Mutations in a minibinder against a bacterial DUF370 protein

An arginine stands at the start of a helix in the target, a bacterial DUF370 domain-containing protein, placing a positive charge beside a hydrophobic surface and the edge of a β-strand. The binder modelled against this site has 93 residues. Nothing here has been assayed: all structures and effects on binding are a model's predictions.

Target sequence: MNKQNRQNISYSMISVGFKNMVARNRIVAVISPHSRPVRILINEAKNGNKLVDATLGKKTKSVVVMDSDHVVLSSNTVDTITQRIQDSNFDDE

Starting binder sequence: MSSRTIILYILLIIFAIRLWKSSKKNGGNGGKIRKYFARAQRNFLKNSSPAAKKLFKELSEDFKKDDKKDKKYVFIDPRTLKRALKKFLKAMQ

A model of the two together, with the target as the first chain:
């Protein structure tokens, strides 16, 4: 499915890294990585092969939780990803 | 159900309750969302093993400390979270 068809589905893809995108409608939460509970979540996802590292080797600044139990690490801040989500909602309704 | 999934849903329930309490973004549905997630939290704790209850308590305390100290940014999509929690609660039957 390509990006042009997402206008009819009411959701778009959100960039979480330079080459990595996630479906807007599958994002459960975007969280700062600095707290101990979030570090535990990341480690558990790694152990379960559900961790997606989209940092491109840069420092992790946000953690994206998907409705499939996947956890995506991003070098973008929570504020940046949240802005992208809000921009897609404005355009897509 | 795996321990990873339990930890994920515990974290999401905690974030949803706290985000709703502090946010106006959820408009007229805020009370409904808070009540739904409070019920989910009670059902989880009633049906959980002692280890899961201990983990929930520890993570809740860690989030309270981080919330006061770091002013963390959190985005939660209430529709996606609610859908994911319905799947979780159904699987616990």
């Amino acid at each position: 499915m390509n990006k042009q068809n997402r206008q009819n589905i009411s959701y778009s893809m959100i960039s979480v890294g330079f080459k990595n995108m996630v479906a807007r409608n599958r994002i459960v939460a975007v969280i700062s990585p600095h707290s101990r509970p979030v570090r535990i979540l990341i480690n558990e996802a790694k152990n379960g092969n559900k961790l997606v590292d989209a940092t491109l080797g840069k420092k992790t600044k946000s953690v994206v939780v998907m409705d499939s139990d996947h956890v995506v690490l991003s070098s973008n801040t929570v504020d940046t990803i949240t802005q992208r989500i809000q921009d897609s909602n404005f355009d897509d309704e | 159900m795996s321990s990873r999934t339990i930890i994920l849903y515990i974290l999401l329930i905690i974030f949803a309750i706290r985000l709703w309490k502090s946010s106006k973004k959820n408009g007229g549905n805020g009370g409904k969302i808070r009540k739904y997630f409070a019920r989910a939290q009670r059902n989880f704790l009633k049906n959980s093993s002692p280890a899961a209850k201990k983990l929930f308590k520890e993570l809740s305390e860690d989030f309270k400390k981080d919330d006061k100290k770091d002013k963390k940014y959190v985005f939660i999509d209430p529709r996606t979270l609610k859908r994911a929690l319905k799947k979780f609660l159904k699987a616990m039957q």

That arginine, target Arg36, forms a salt bridge with Asp62 in the binder's third helix. The binder's first helix lies against target Leu41 and Glu44, its strand pairs with target Val28 and Val30, and its fourth helix reaches target Asn25 and Asp67. Below, residues belong to the binder unless labelled as the target's. Each variant is made from the baseline, the best design so far.

1. L8H in the first helix and T80D in the fourth together decrease predicted affinity sharply. In the baseline, Leu8 rests against target Leu41 and Asp69, while Thr80 hydrogen-bonds to the backbone of target Asn25 and Ile27 and touches target Asp67. The variant cannot be placed reliably. Repulsion between Asp80 and target Asp67 is plausible, but the effects of the mutations cannot be separated.

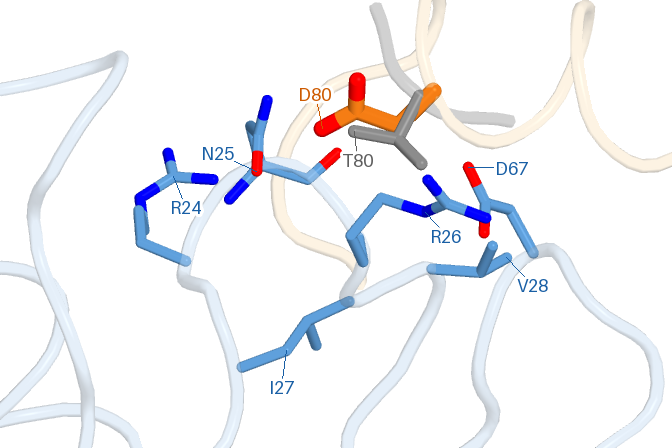
T80D near target Asn25, Ile27 and Asp67, with the old side chain in gray, the new one in orange and target residues in blue. Each close-up shows one of several predicted models, with close polar atoms joined by dashes; the text counts only contacts that most of the models share.

2. With T5H in the first helix and F75W in the strand, computed binding is essentially unchanged. His5 hydrogen-bonds to target Asp69, where Thr5 had no lasting contact. Trp75 keeps Phe75's backbone bond to target Val30 and its packing against target Val30, Thr82 and Ile85, and also reaches target Ile27. A larger ring seems to fit, but the added contacts bring no net gain, and neither mutation is kept.

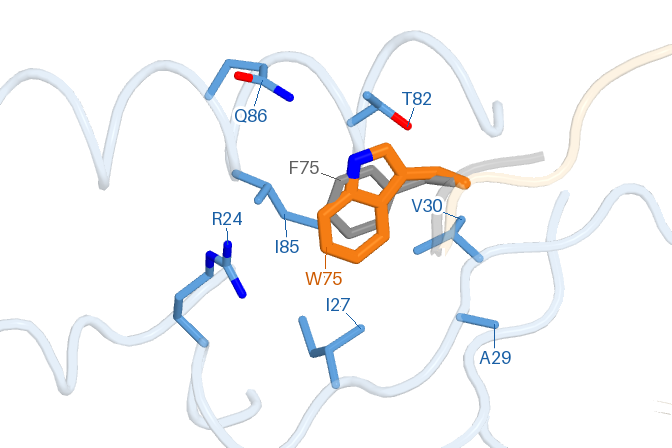
F75W among target Ile27, Val30, Thr82 and Ile85.

3. S3T, near the beginning of the first helix, leaves predicted affinity about level. Ser3 only grazes target Glu44, and Thr3 has no consistent partner, so there is probably little to lose here.

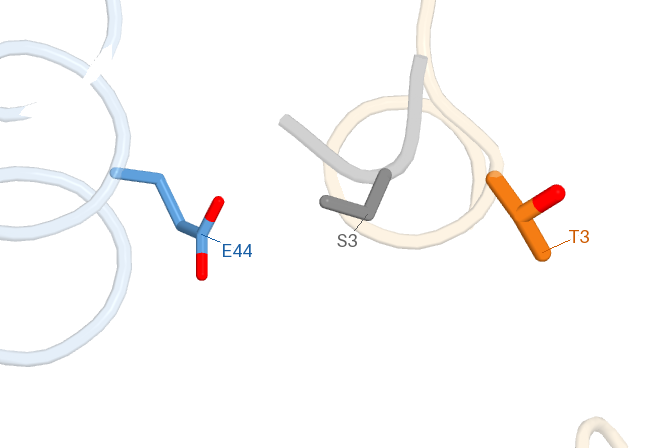
S3T beside target Glu44.

4. K72L in the loop before the strand, combined with F75M, is predicted to impair binding. Lys72 has no stable contact in the baseline, whereas Phe75 covers target Val30, Thr82 and Ile85. Loss of the ring is therefore the likelier cause, though there is no dependable model of the new complex to inspect.

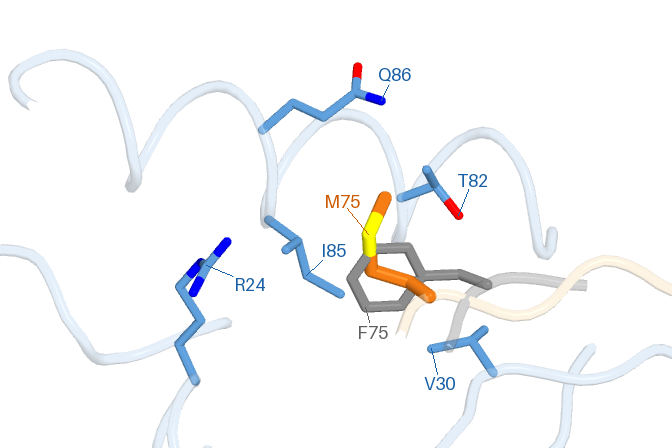
F75M with target Val30, Thr82 and Ile85.

5. Computed binding goes down steeply with D62K and F75I, and the binder's position becomes uncertain. Lysine puts a positive charge where Asp62 paired with target Arg36, while isoleucine replaces the strand's flat ring with a shorter, branched group. Either change, or both, could account for the loss.

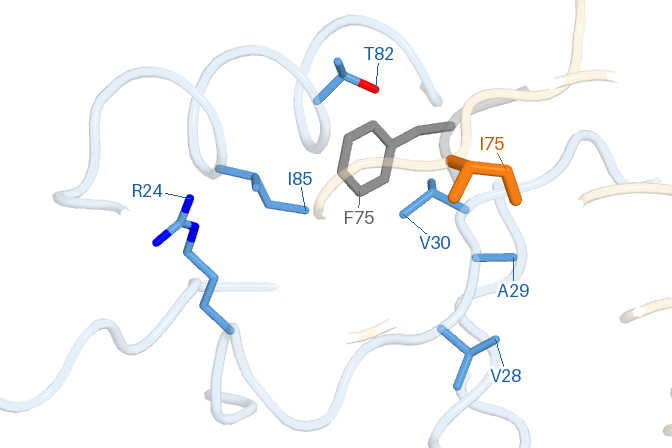
F75I near target Val30, Thr82 and Ile85.

6. F75M alone underperforms in silico. It yields no trustworthy bound structure, and shows that a loss like that of variant 4 does not require K72L. Methionine is hydrophobic but flexible, so the patch at target Val30, Thr82 and Ile85 appears to prefer the broad, rigid face of an aromatic ring.

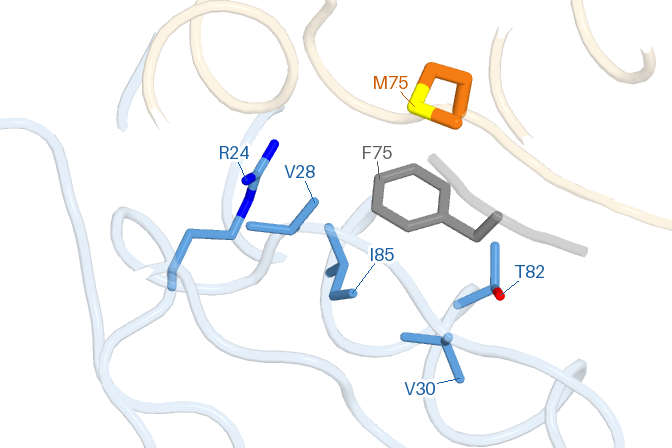
F75M, superimposed on the baseline's pose, near target Val30, Thr82 and Ile85.

7. Predicted affinity decreases when F15H in the first helix accompanies K72F in the loop. Phe15 leans on target Ile31 in the baseline, Lys72 has no regular partner, and the variant's contacts are unresolved. A polar histidine may suit that isoleucine poorly, although the loop mutation could also contribute.

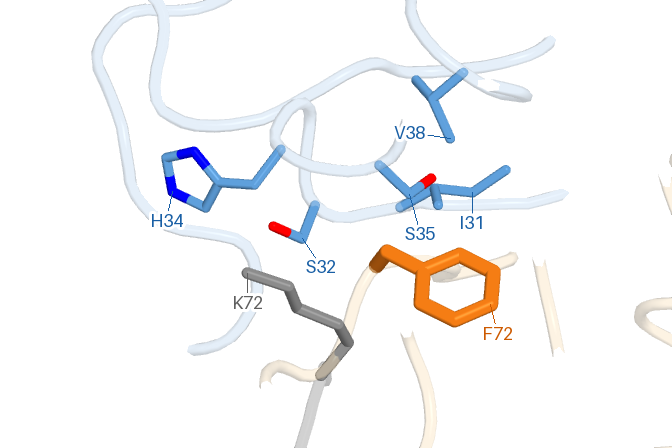
K72F, overlaid on the baseline's pose, near target Ile31, Ser32, His34 and Ser35.

8. L8V and F63L, in the first and third helices, make no appreciable difference to computed binding. Val8 only brushes target Leu41 and Asp69, which the longer leucine packed against, and Leu63 preserves the phenylalanine's contact with target Pro37. This baseline seems to tolerate smaller hydrophobic residues at both positions, but neither is adopted.

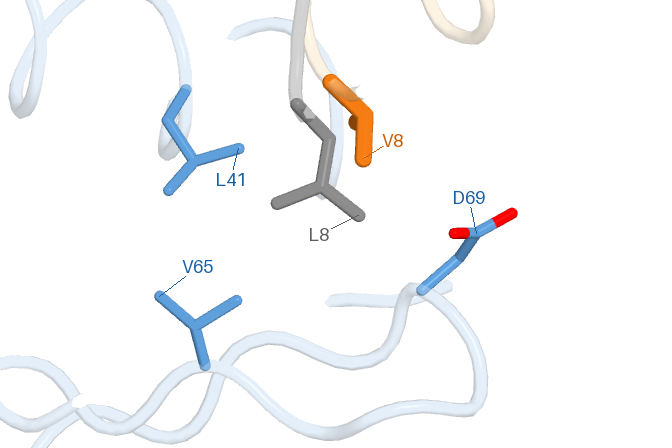
L8V facing target Leu41, Val65 and Asp69.

9. F75E is predicted to impair binding. The model settles on no clear arrangement, so the glutamate's contacts are unknown. A carboxylate is costly to remove from water and is presumably a poor substitute for a ring lying over target Val30 and Ile85.

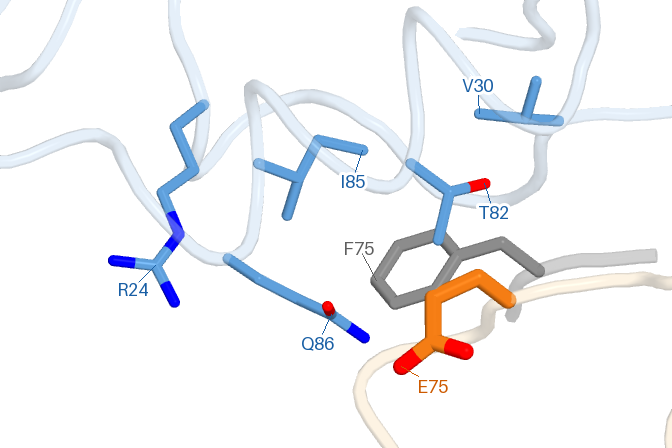
F75E near target Arg24, Val30, Thr82 and Ile85.

10. R4N in the first helix and K72P in the loop perform on a par with the baseline in silico. Asn4 retains Arg4's contact with target Glu44, adds target Ala45 and hydrogen-bonds to the backbone of target Asp69. Pro72 skims target Ser32 and His34, while Asp66 loses touch with target Ser35. These shifts bring no evident advantage, and the starting design remains the baseline.

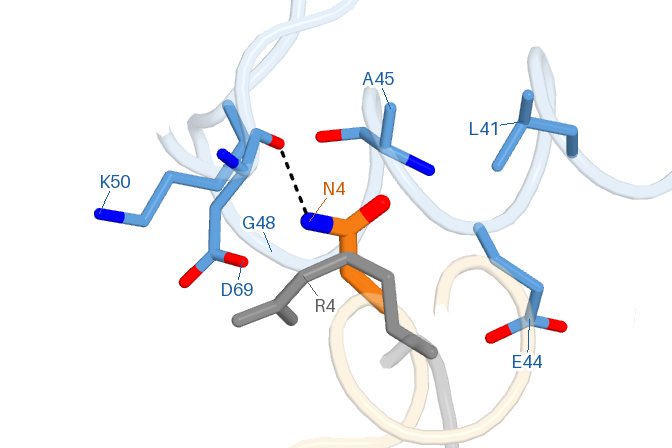
R4N with target Glu44, Ala45 and Asp69.

11. D66A, in the third helix, increases predicted affinity greatly. Asp66 sat against target Ser35, whereas Ala66 makes no persistent contact. Elsewhere, Tyr73 gains packing against target Ile31 and Leu11 leaves target Pro37. The mutation may relieve the cost of holding a charge at the interface without a salt bridge, though the contacts alone do not explain so large a gain. D66A is carried forward.

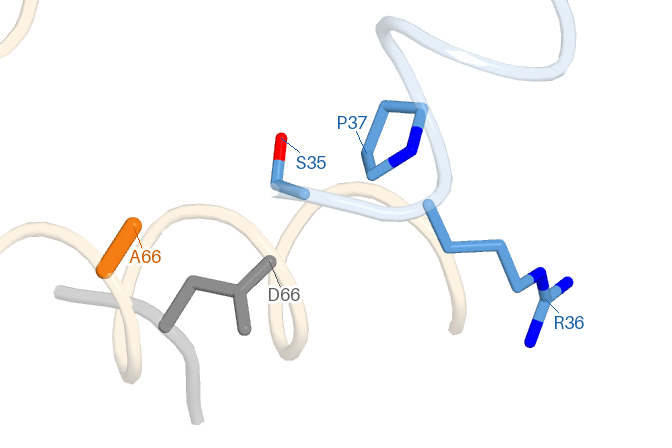
D66A beside target Ser35, Arg36 and Pro37.

12. The modelled interface deteriorates severely with T80I. Isoleucine still touches target Asn25 and Val28, but Thr80's hydrogen bonds to the target backbone disappear. So do the backbone bonds from Tyr73 to target Ser32 and from Asp77 to target Val28, along with Leu81's packing. Since both side chains are β-branched, the missing hydroxyl or the extra bulk is the probable cause, with effects that spread along the strand.

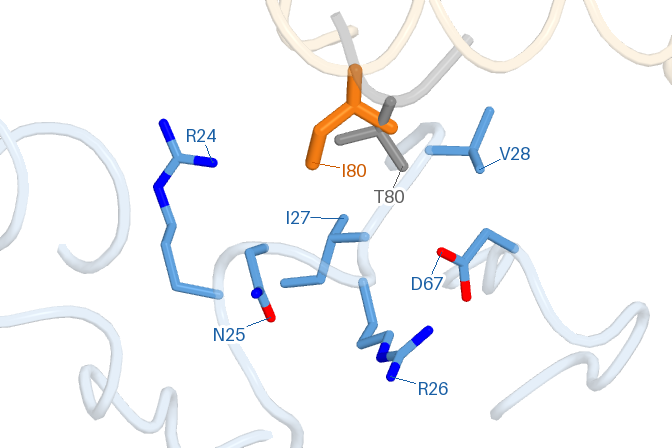
T80I against target Asn25, Ile27, Val28 and Asp67.

13. E58L in the third helix and I76S in the strand send computed binding far down. In the baseline, Glu58 forms a salt bridge with target Arg36, and Ile76 makes only glancing contact with target Val28 and Ala29. Leucine cannot keep the bridge, and serine may support the strand less well. With no credible complex for the variant, both explanations stay open.

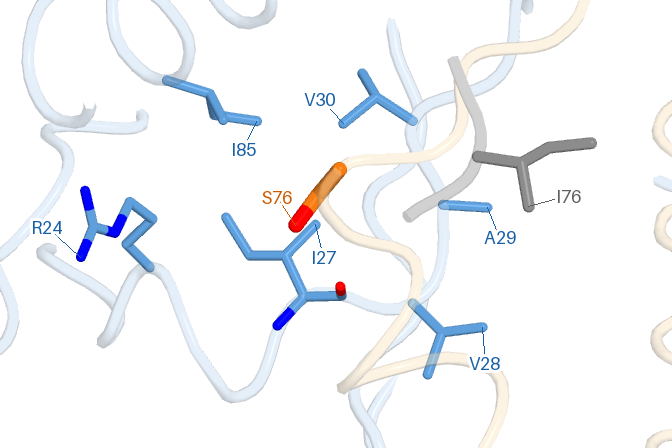
I76S, placed on the baseline's pose, near target Val28, Ala29 and Val30.

14. Together, F15H and F75R underperform by a wide margin in silico. His15 gives up Phe15's packing against target Ala29 and Ile31. Arg75 holds the backbone bond to target Val30 and still touches target Thr82, but no longer packs against target Val30 or Ile85. That backbone bond apparently cannot make up for the lost hydrophobic cover, although each mutation's share is unknown.

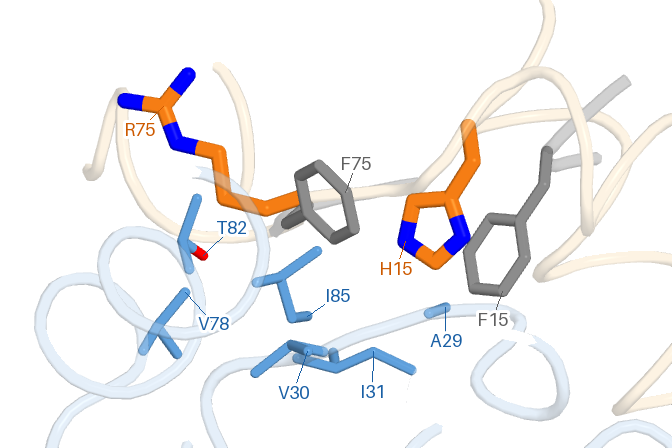
F75R and F15H with target Ala29, Val30, Ile31, Thr82 and Ile85.

15. Pairing F63L with F75R is predicted to impair binding heavily. Phe63 lies against target Pro37 and Val38 in this baseline, and the variant has no well-defined placement. The other nonaromatic replacements at position 75 cast suspicion on the arginine, but F63L may add to the loss.

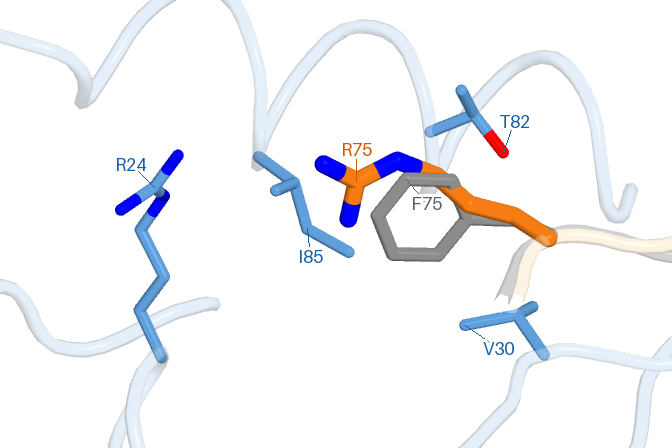
F75R near target Arg24, Val30, Thr82 and Ile85.

16. Predicted affinity holds steady with V74I in the strand and R83N in the fourth helix. Ile74 meets target Ile31 as valine did. Asn83 drops Arg83's hydrogen bond to the backbone of target Asn25, and Phe63 parts from target Val38, suggesting that these contacts are dispensable here. The baseline stays as it is.

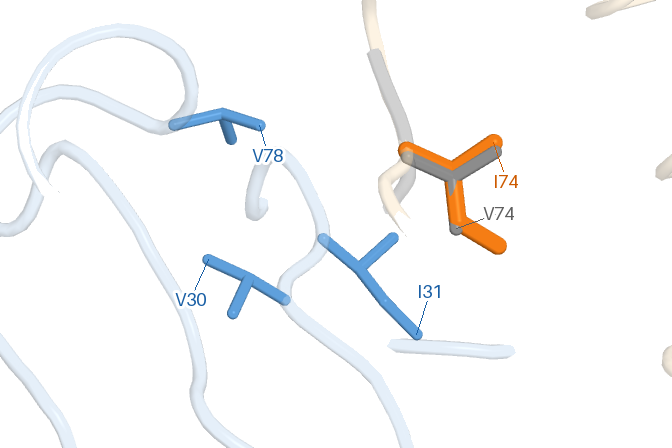
V74I next to target Val30, Ile31 and Val78.

17. With L59I in the third helix and V74N in the strand, the modelled interface deteriorates markedly. Ile59 keeps the leucine's contact with target Pro37. Asn74 stays against target Ile31 and hydrogen-bonds to the backbone of target Ser32, but Tyr73 loses its own backbone bond to that serine and its packing against target Ile31. The asparagine may compete with the backbone pairing, though L59I cannot be excluded.

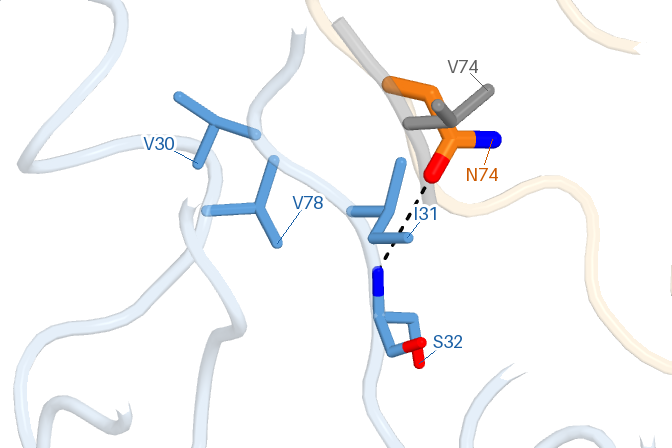
V74N beside target Val30, Ile31 and Ser32.

18. L8Y in the first helix and F56Y in the third make computed binding go up. Tyr8 trades the leucine's contact with target Leu41 for target Val65, remains against target Asp69 and hydrogen-bonds to the backbone of target Met66. Position 56 has no sustained contact before or after, which makes Tyr8 the likelier contributor without proving it. Elsewhere, Phe63 moves from target Pro37 and Val38 to target Ile31, Leu59 reaches target Arg36, Lys72 packs against target Asp79, and Thr80 loses its bond to target Asn25. Both mutations join the baseline.

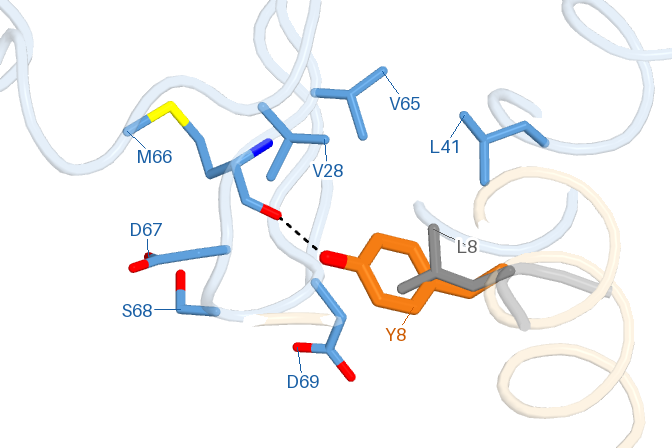
L8Y among target Leu41, Val65, Met66 and Asp69.

19. F63L by itself decreases predicted affinity sharply. Leu63 contacts target Pro37 in place of target Ile31, Leu59 loses target Arg36, and Lys72 loses its packing and salt bridge with target Asp79. The same mutation was tolerated alongside L8V in variant 8, when Phe63 rested on the proline. Leucine can apparently fill that role but cannot sustain the newer arrangement, so tolerance in one background need not transfer to another.

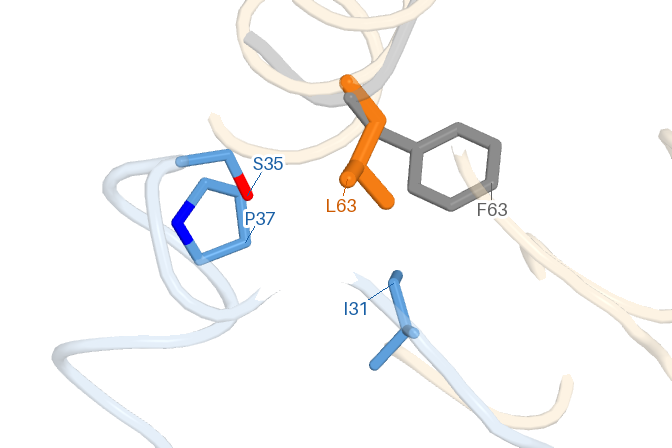
F63L near target Ile31, Ser35 and Pro37.

The best design overall is variant 18, which carries L8Y, F56Y and D66A. It far outperforms the starting design in silico, and its interface is modelled with confidence.

Final binder sequence: MSSRTIIYYILLIIFAIRLWKSSKKNGGNGGKIRKYFARAQRNFLKNSSPAAKKLYKELSEDFKKADKKDKKYVFIDPRTLKRALKKFLKAMQ

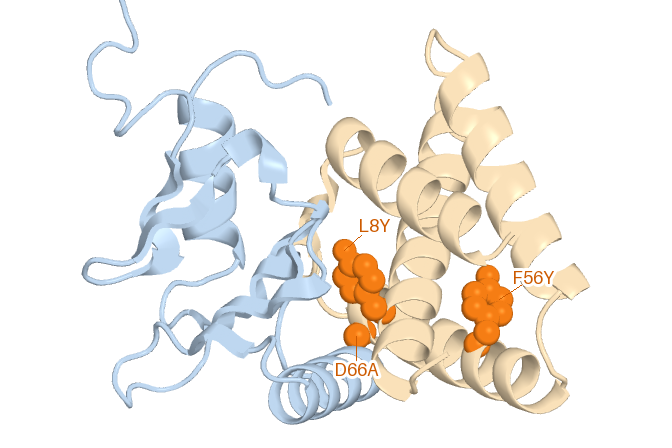
The final complex, with the target in pale blue, the binder in pale orange and the side chains changed by L8Y, F56Y and D66A as orange spheres.

The predictions favor a binder that pairs its backbone with target Val28, Val30 and Ser32, here through Asp77, Phe75 and Tyr73, and covers the hydrophobic surfaces alongside. Position 75 calls for an aromatic ring against target Thr82 and Ile85, either phenylalanine or apparently tryptophan. Around target Ile31, the preferred residues are valine or isoleucine at 74, phenylalanine at 63 in the final arrangement and probably phenylalanine at 15.

At the margins, the predictions favor threonine at 80, where it can hydrogen-bond to the target backbone, and a small, neutral alanine over aspartate at 66. Paired mutations give more tentative support to tyrosine at 8, introduced together with Tyr56, and to acidic residues at 58 and 62 facing target Arg36. Positions 3, 4, 5 and 83 accept the replacements tried. The changes to avoid are nonaromatic residues at 75, isoleucine at 80 and leucine at 63 once that position faces target Ile31. Aspartate at 80, histidine at 15, asparagine at 74 and serine at 76 are also suspect, though none was examined alone.